# Nanobody substitutions against a 4'-phosphopantetheinyl transferase

Target, a 4'-phosphopantetheinyl transferase from Gammaproteobacteria: MADAGRRSTYATARQLWRQGARHFTRTHGLACPDFEQLPAGGAITPADAGFRSSLCHTQTLVLAAFNPGPIGVDAEPVDRQPPWQALALRWFSGPETDWLQAQDQPEDAFLMLWTLKEAWIKATGRGIAGNLQALVFDPEHNGVVLDRPDPAWRVATTTVQGHRLCVVWQGHAMPEWRHEGLIRDAHWHLHRVDSA

Starting nanobody: QVQLVQSGGGLVQAGGSLRLSCAASVRISSILPMGWYRQAPGKQRELVADIFYDGSTEYADSGKGRFTISRDNAKNTVYLQMNRLKPEDTAVYYCHAIDFRGSDPPAWGQGTQVTVSS

Modelled complex:
């Protein structure tokens, strides 16, 4: 039944995340966390771990990303058809909503904006409520405006195996990834990042 | 299409409390926001509270500090605890949900009357 399938996916995601964290801590000379002490339902890295991570999963994709500094990742199937107009009118900026309405494929454009905003929310440790405009898409520059002024933030998107992915992180090097086989060949598009 | 079944509500004296419930036909962990709007006679329907699938919450100013939205994923149910009720809270309360996975319009519950007497 649906709950049993979901629990199997969560077990796989947790196992994948643990494998990645063990590798990252070993290669970076860090102590590996006691994963049995972590809250259920999420991959919350302990504050004193010396690294950060972000986990996402869909029905067909599980991935985790690791970085010495803050990181957030989100993934959405490209064939998802959310009620984008209701969502954007309620929670996105007016210019973003206007831009979406002008797109040939507004559902796909909405998924890109959603993954950008979710990844930023995760990278900053915030919840969705009240924060869907903490990152605002700038279509003129194919970029983003963040509500925090640190120039070290990086934002990248890709489409791989039928998923739109976004990663937001602080640092020079690309994050390290753990996934079931696909991210290695992803072609990432780096976005211009400005501050509000 | 998401089906929403409401329960709770009724008549209460000012200063009292009520808890509204809204059960969904799909897993609420996949519903982007779920929550309540209310509509008093002769007024437009207004937001009361939302809870997102990550557990974060948003409240309208009129109920902030008095109302608490919560969810129980095992029961596919969202609750609105309303404390220190005022006559101005009298309205029909509608549960709503937006299913992020589907293209359907927002779903609405049948409505529950809340009446706060002075």
């Amino acid at each position: 039944m649906a709950d049993a399938g979901r629990r199997s996916t969560y077990a796989t995601a947790r196992q994948l995340w643990r494998q990645g964290a063990r590798h990252f801590t070993r290669t970076h000379g860090l102590a590996c966390p006691d994963f049995e002490q972590l809250p259920a339902g999420g991959a919350i890295t302990p504050a004193d771990a010396g690294f950060r991570s972000s986990l996402c999963h869909t029905q067909t994709l599980v991935l985790a990303a690791f970085n010495p500094g803050p990181i957030g990742v989100d993934a959405e199937p490209v064939d998802r058809q959310p009620p984008w107009q209701a969502l954007a009118l309620r929670w996105f900026s007016g210019p973003e909503t206007d831009w979406l309405q002008a797109q040939d494929q507004p559902e796909d454009a909405f998924l890109m904006l959603w993954t950008l905003k979710e990844a930023w929310i995760k990278a900053t440790g915030r919840g969705i409520a009240g924060n869907l405009q903490a990152l605002v898409f700038d279509p003129e520059h194919n970029g983003v405006v963040l509500d925090r002024p640190d120039p070290a933030w990086r934002v990248a998107t890709t489409t791989v195996q039928g998923h739109r992915l976004c990663v937001v992180w602080q640092g020079h090097a690309m994050p390290e990834w753990r996934h079931e086989g696909l991210i290695r060949d992803a072609h990432w598009h780096l976005h211009r990042v400005d501050s509000a | 299409q998401v089906q929403l079944v409401q329960s709770g509500g009724g008549l209460v004296q000012a200063g009292g409390s009520l808890r509204l419930s809204c059960a969904a036909s799909v897993r609420i962990s996949s519903i982007l926001p779920m929550g309540w709007y209310r509509q008093a006679p002769g007024k437009q329907r207004e937001l009361v509270a939302d809870i997102f699938y990550d557990g974060s919450t948003e409240y309208a100013d009129s109920g902030k500090g008095r109302f608490t939205i919560s969810r129980d994923n095992a029961k596919n149910t969202v609750y609105l605890q309303m404390n220190r009720l005022k006559p101005e809270d009298t309205a029909v309360y509608y549960c709503h949900a937006i299913d992020f996975r589907g293209s359907d319009p927002p779903a609405w519950g049948q409505g529950t009357q809340v009446t706060v007497s002075s």

The target site combines helical residues (A86, L87, R90, W91, W114, E118) with two loops, R80–P83 and G127–L132. Much of it is hydrophobic, with charged side chains and backbone groups available for polar contacts. Numbering is sequential along each chain and follows no antibody scheme.

All structures and binding effects here come from a prediction model, so they are plausible estimates rather than measurements. Each variant is made from the best design so far, is compared with it, and replaces it only if predicted affinity rises.

## 1. Y53S and G102S

In CDR2, Y53 hydrogen-bonds to target W114 and E118 and lies against W114 and I128. G102 in CDR3 grazes target Q81–P83.

Predicted affinity rises, and both substitutions are kept. S53 only brushes target I128, while S102 remains peripheral. The tyrosine's bonds appear dispensable, but the contacts do not explain the gain.

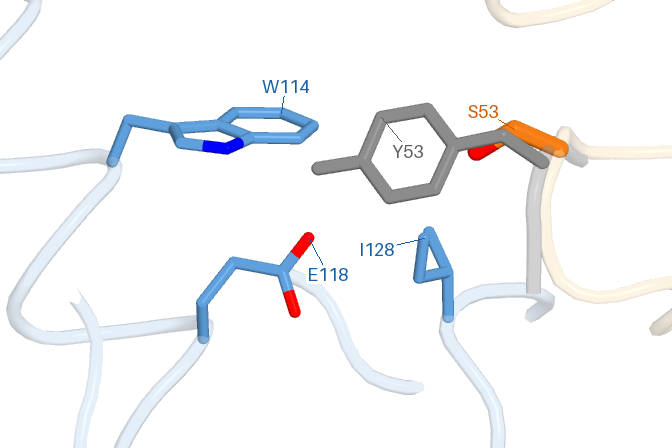
Y53S beside target W114, E118 and I128, with the old side chain gray, the new one orange and target residues blue. In every panel, a dashed line is a polar contact in that particular model; the text goes by what most predictions agree on, which may be fewer bonds.

## 2. F52H and F100H

F52 in CDR2 rests on target W91, I128 and A129. F100 in CDR3 contacts target E76, R80, P82, L87, F110 and W114.

Predicted affinity falls sharply, and no reliable pose emerges. Polar histidine may suit the hydrophobic surface under F52 poorly, though the two effects cannot be separated.

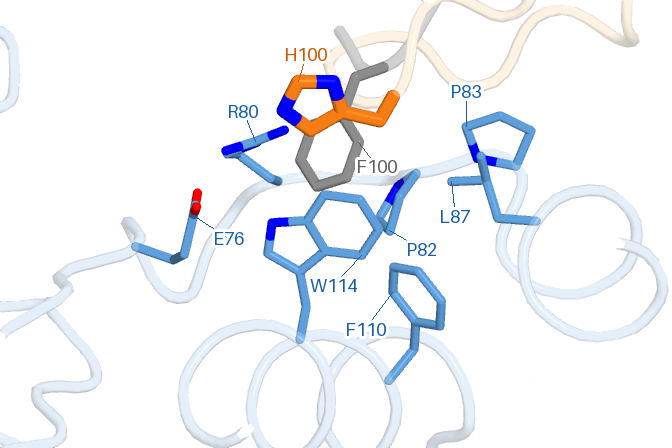
F100H among target residues including P82, L87, F110 and W114.

## 3. L32F and F100L

L32 in CDR1 leans on target W114, which is also part of F100's broad patch.

The pair lowers predicted affinity. F32 reaches target L87, W114 and I128, while L100 retains only L87 and W114. Both now press on the same two residues and may fit together poorly.

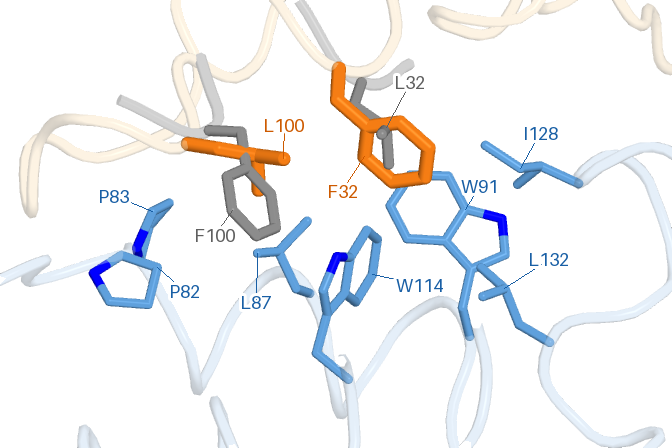
L32F and F100L near target L87, W91, W114 and I128.

## 4. R27D and D54F

R27 in CDR1 sits near the like-charged target R6. D54 in CDR2 contacts target I128 and hydrogen-bonds to its backbone.

A steep fall in predicted affinity follows, with no dependable pose. Phenylalanine's side chain cannot hydrogen-bond to the backbone, which may outweigh any relief of charge repulsion.

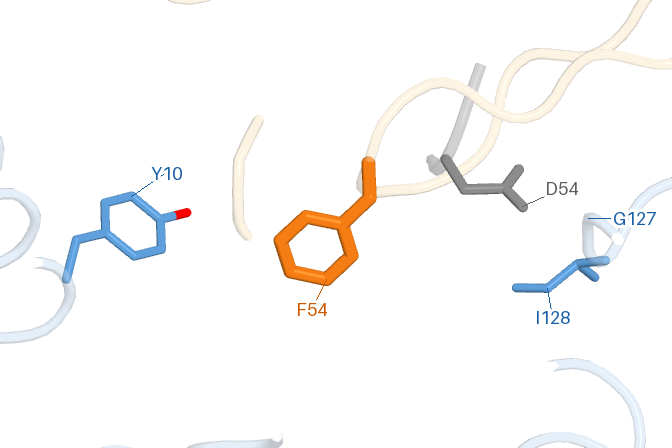
D54F with target Y10, G127 and I128.

## 5. E58D and S102A

E58 in CDR2 lightly touches target W91, A129 and G130, and S102 skims target Q81–P83.

Predicted affinity falls. D58 brushes only target A129, and A102 sits much as serine does. These faint contacts offer no clear explanation.

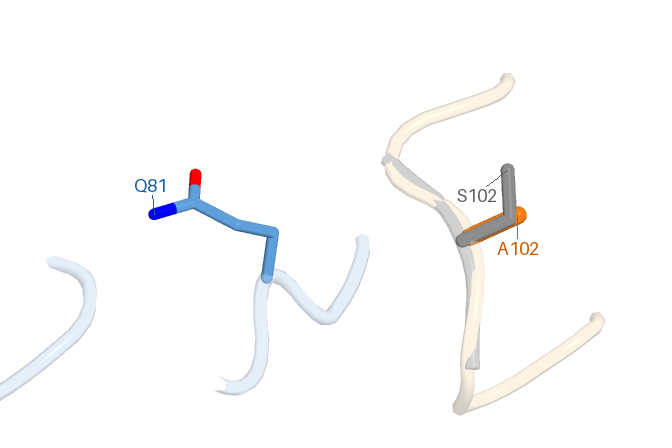
S102A beside target Q81.

## 6. I98V and S102T

I98 in CDR3 lies against target P83, L87 and W91, while S102 borders the target's Q81–P83 stretch.

Predicted affinity holds about level, so neither substitution is kept. V98 loses target W91 but retains the other two, and T102 stays marginal. A slightly smaller aliphatic residue seems tolerable at 98.

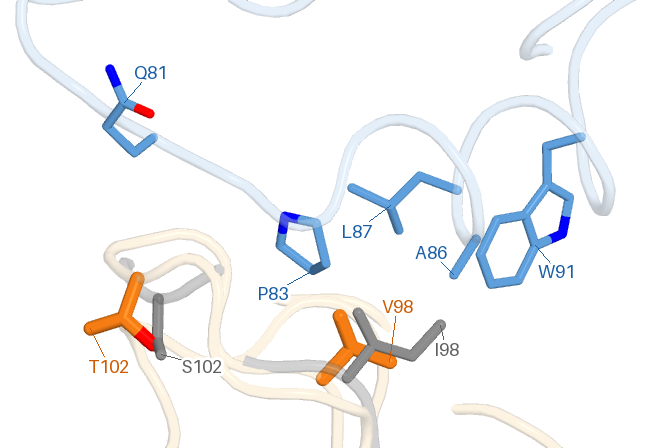
I98V and S102T with target Q81, P83, A86, L87 and W91.

## 7. L32I and S56H

L32 contacts target W114. S56 in CDR2 nestles against target G127 and A129, hydrogen-bonding to the backbone of I128 and A129.

Predicted affinity drops steeply, and the binder cannot be placed with confidence. Histidine may be too bulky so close to the loop, although L32I could also contribute.

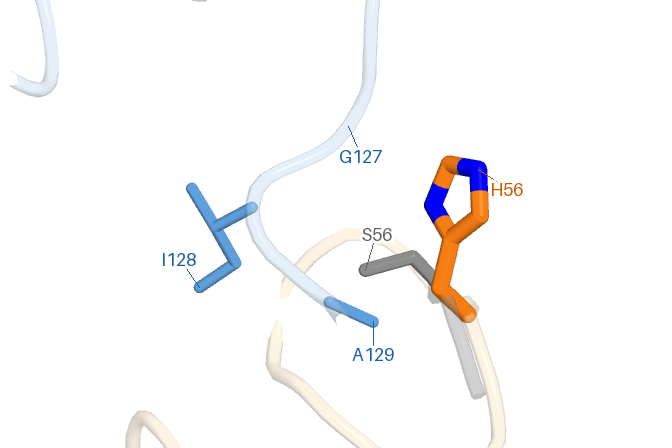
S56H against target G127, I128 and A129.

## 8. L32G and S56G

Glycines replace the same two residues, which touch target W114 and G127–A129 respectively.

The fall in predicted affinity is large. G32 has no stable contact, and G56 just grazes target A129. Binder Y37 loses its hydrogen bond to target R90, while binder E58 gains a salt bridge to R90, packing against A129 and a bond to the G130 backbone. These gains apparently cannot replace the missing side chains.

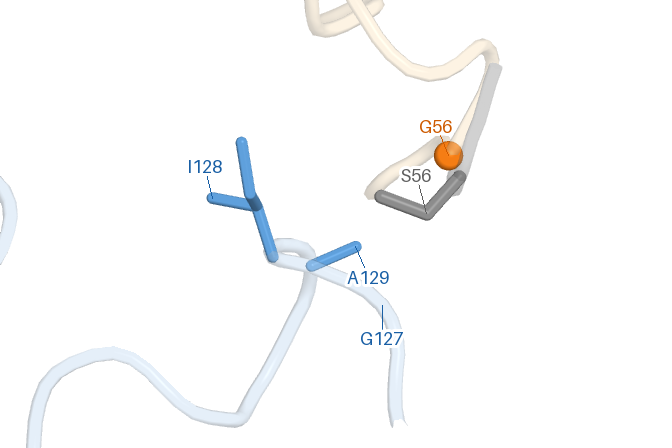
S56G against target G127, I128 and A129.

## 9. L32I and D50V

L32 rests on target W114, and D50 in CDR2 forms a salt bridge with target R90.

Predicted affinity falls heavily, leaving no trustworthy pose. Valine cannot pair with arginine's charge, a likely cost, though L32I may share the blame.

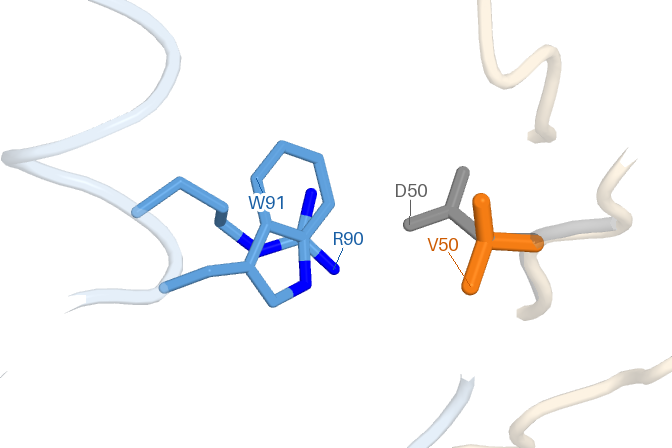
D50V near target R90 and W91, with the variant laid onto the earlier design's pose.

## 10. P33A and F100N

P33 in CDR1 sits on target W91. F100 spans the patch that includes target P82, L87, F110 and W114.

Predicted affinity rises, making this the best design so far. A33 still meets target W91, and N100 keeps only W114. Binder I98, R101 and S103 gain packing against target A86, R80 and Q81 respectively, though S103 loses a backbone hydrogen bond to Q81. The smaller residues may let CDR3 settle differently.

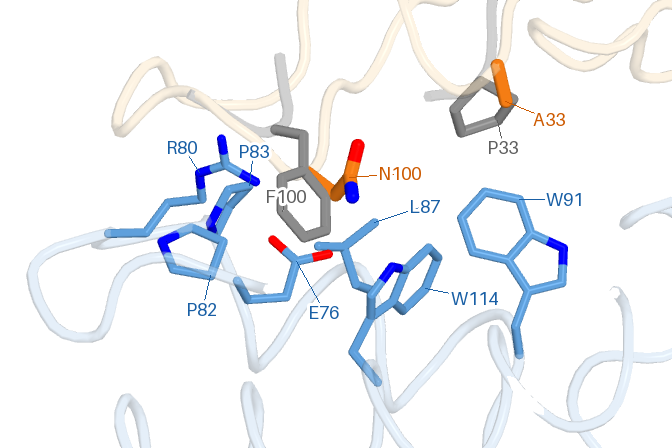
P33A and F100N near target R80, P82, L87, W91 and W114.

## 11. L32I and D99S

L32 lies against target W114, while D99 in CDR3 skims target P83 and L87.

This variant sharply lowers predicted affinity. I32 moves to target P83 and L87, and S99 brushes P83. Binder N100, R101 and S103 lose their packing, despite new bonds from binder E58 and S102 to the target backbone. Losing target W114 from both positions 32 and 100 is a plausible cause.

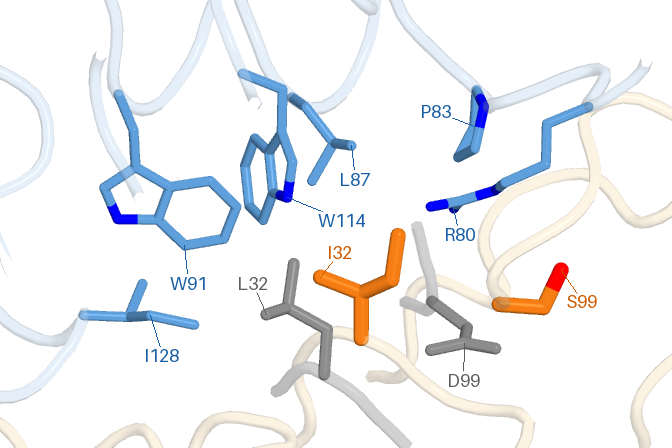
L32I and D99S near target P83, L87, W91 and W114.

## 12. R101S and S102R

R101 lies along target R80, and neighboring S102 grazes target Q81–P83.

Predicted affinity goes down. Neither new residue makes more than glancing contact. Binder I98 loses target A86 and binder N100 loses W114, although S103 regains its backbone bond to target Q81. Moving the arginine probably loosens CDR3 packing.

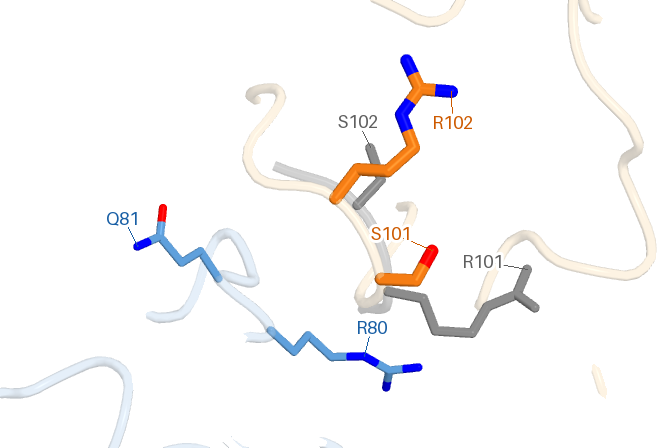
R101S and S102R beside target R80 and Q81.

## 13. D50F and D99R

D50 pairs with target R90, while D99 lightly touches target P83 and L87.

Predicted affinity plunges, and the pose is uncertain. Removing the salt bridge and adding positive charge near an arginine-bearing site could both hurt.

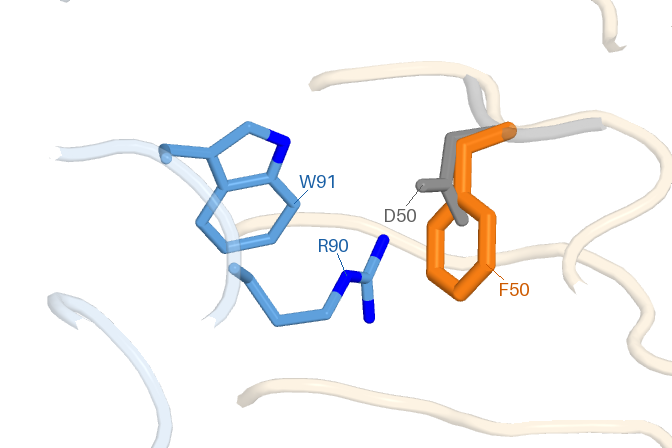
D50F near target R90 and W91, with the variant superimposed on the earlier design's pose.

## 14. S102T and S103L

S102 skirts target Q81–P83, and S103 rests against Q81.

There is a large fall in predicted affinity. T102 and L103 keep similar contacts, but binder I98, N100 and R101 lose target A86, W114 and R80 respectively. Since S102T appears tolerated in variant 6, bulky leucine is the likelier source of disturbance.

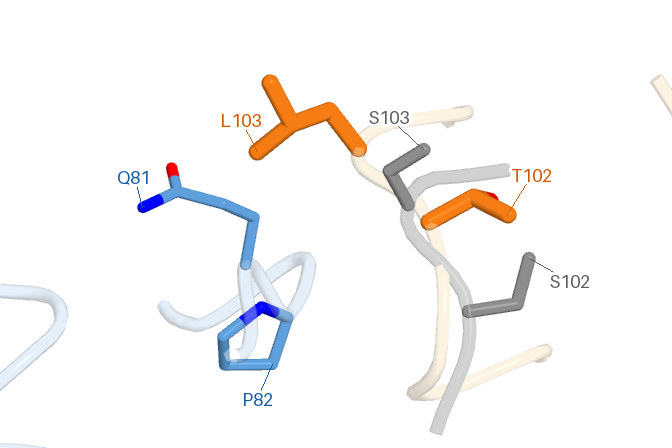
S102T and S103L beside target Q81 and P82.

## 15. L32F and D104N

L32 contacts target W114, and D104 in CDR3 just reaches target P83.

Predicted affinity rises, and both substitutions carry forward. F32 contacts target L87, W91, W114, I128 and L132, while N104 stays peripheral. Binder S56 and S103 lose packing against target G127 and Q81. The ring probably fills a hydrophobic hollow, though its effect is not isolated. The contrast with variant 3 suggests that its value depends on neighbors such as binder A33 and N100.

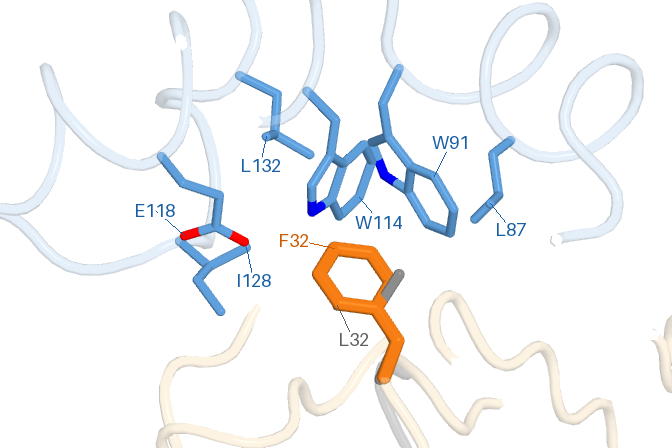
L32F among target L87, W91, W114, E118, I128 and L132.

## 16. F52Y and D99P

F52 covers target W91, I128 and A129, while D99 brushes target P82, P83 and L87.

Predicted affinity falls steeply, and the pose shifts. Y52 keeps its packing and hydrogen-bonds to target W91, but P99 has no stable contact. Binder R101 gains salt bridges to target D74 and E76 and contact with W114. Meanwhile, binder F32, Y37 and I98 lose packing against target L87, R90 and P83. Proline's rigidity or the added hydroxyl may displace the binder.

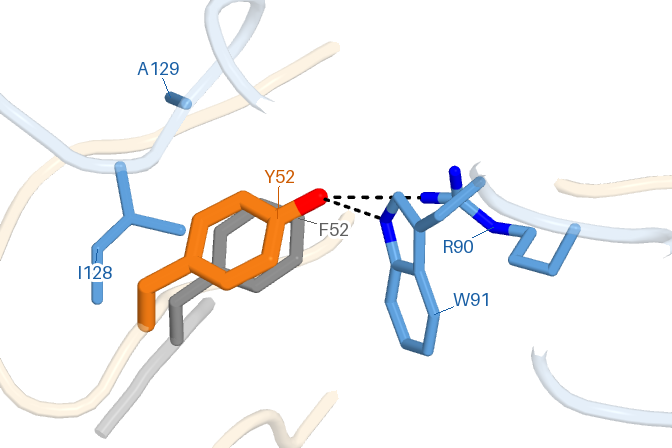
F52Y with target R90, W91, I128 and A129.

## 17. S53R and I98F

S53 grazes target I128, and I98 lies across target P83, A86, L87 and W91.

Together the substitutions lower predicted affinity. R53 forms a salt bridge with target E118 and binder S103 regains Q81, but F98 loses target P83 and binder Y37 loses packing against R90. The ring may fit less well, and, as variant 1 suggests, engaging target E118 need not help.

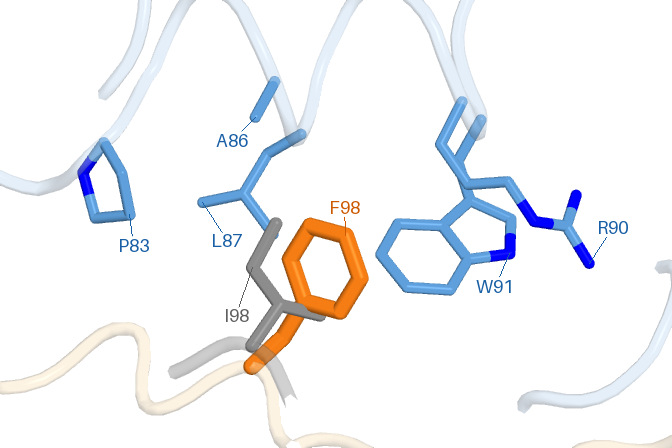
I98F with target P83, A86, L87, R90 and W91.

## The final design

Variant 15 is the overall best, with predicted affinity far above the start and a confidently modelled interface. It carries L32F, P33A, Y53S, F100N, G102S and D104N.

Final sequence: QVQLVQSGGGLVQAGGSLRLSCAASVRISSIFAMGWYRQAPGKQRELVADIFSDGSTEYADSGKGRFTISRDNAKNTVYLQMNRLKPEDTAVYYCHAIDNRSSNPPAWGQGTQVTVSS

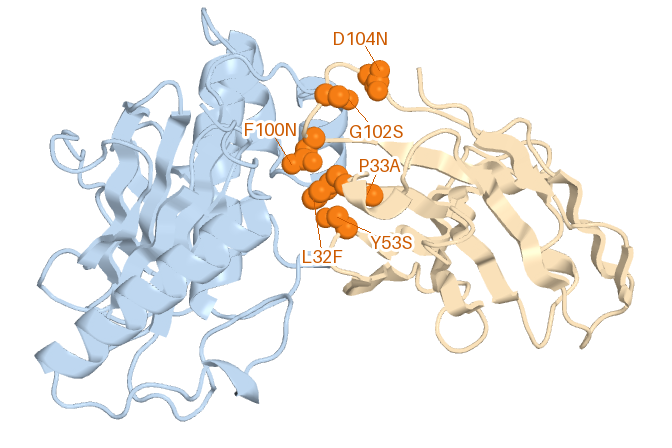
The final complex, with the target pale blue, the binder pale orange and side chains that differ from the start as orange spheres.

## What this target wants

Because substitutions come in pairs, preferences at single positions are inferences. The predictions favor hydrophobic coverage of target L87, W91, W114 and I128, using phenylalanines at binder positions 32 and 52 and an aliphatic residue at 98, alongside the smaller A33, S53 and N100. They also favor an acidic residue at 50, supported by framework Y37, facing target R90, and short polar residues at 54 and 56 that bond to the target's I128–A129 backbone. In CDR3, they favor keeping R101 against target R80, with serines at 102 and 103.

The predictions disfavor variants with hydrophobic replacements at 50 or 54, histidine or glycine at 56, isoleucine or glycine at 32, more polar rings at 52, replacements of D99, or leucine at 103. They also disfavor new salt bridges gained at the expense of existing packing.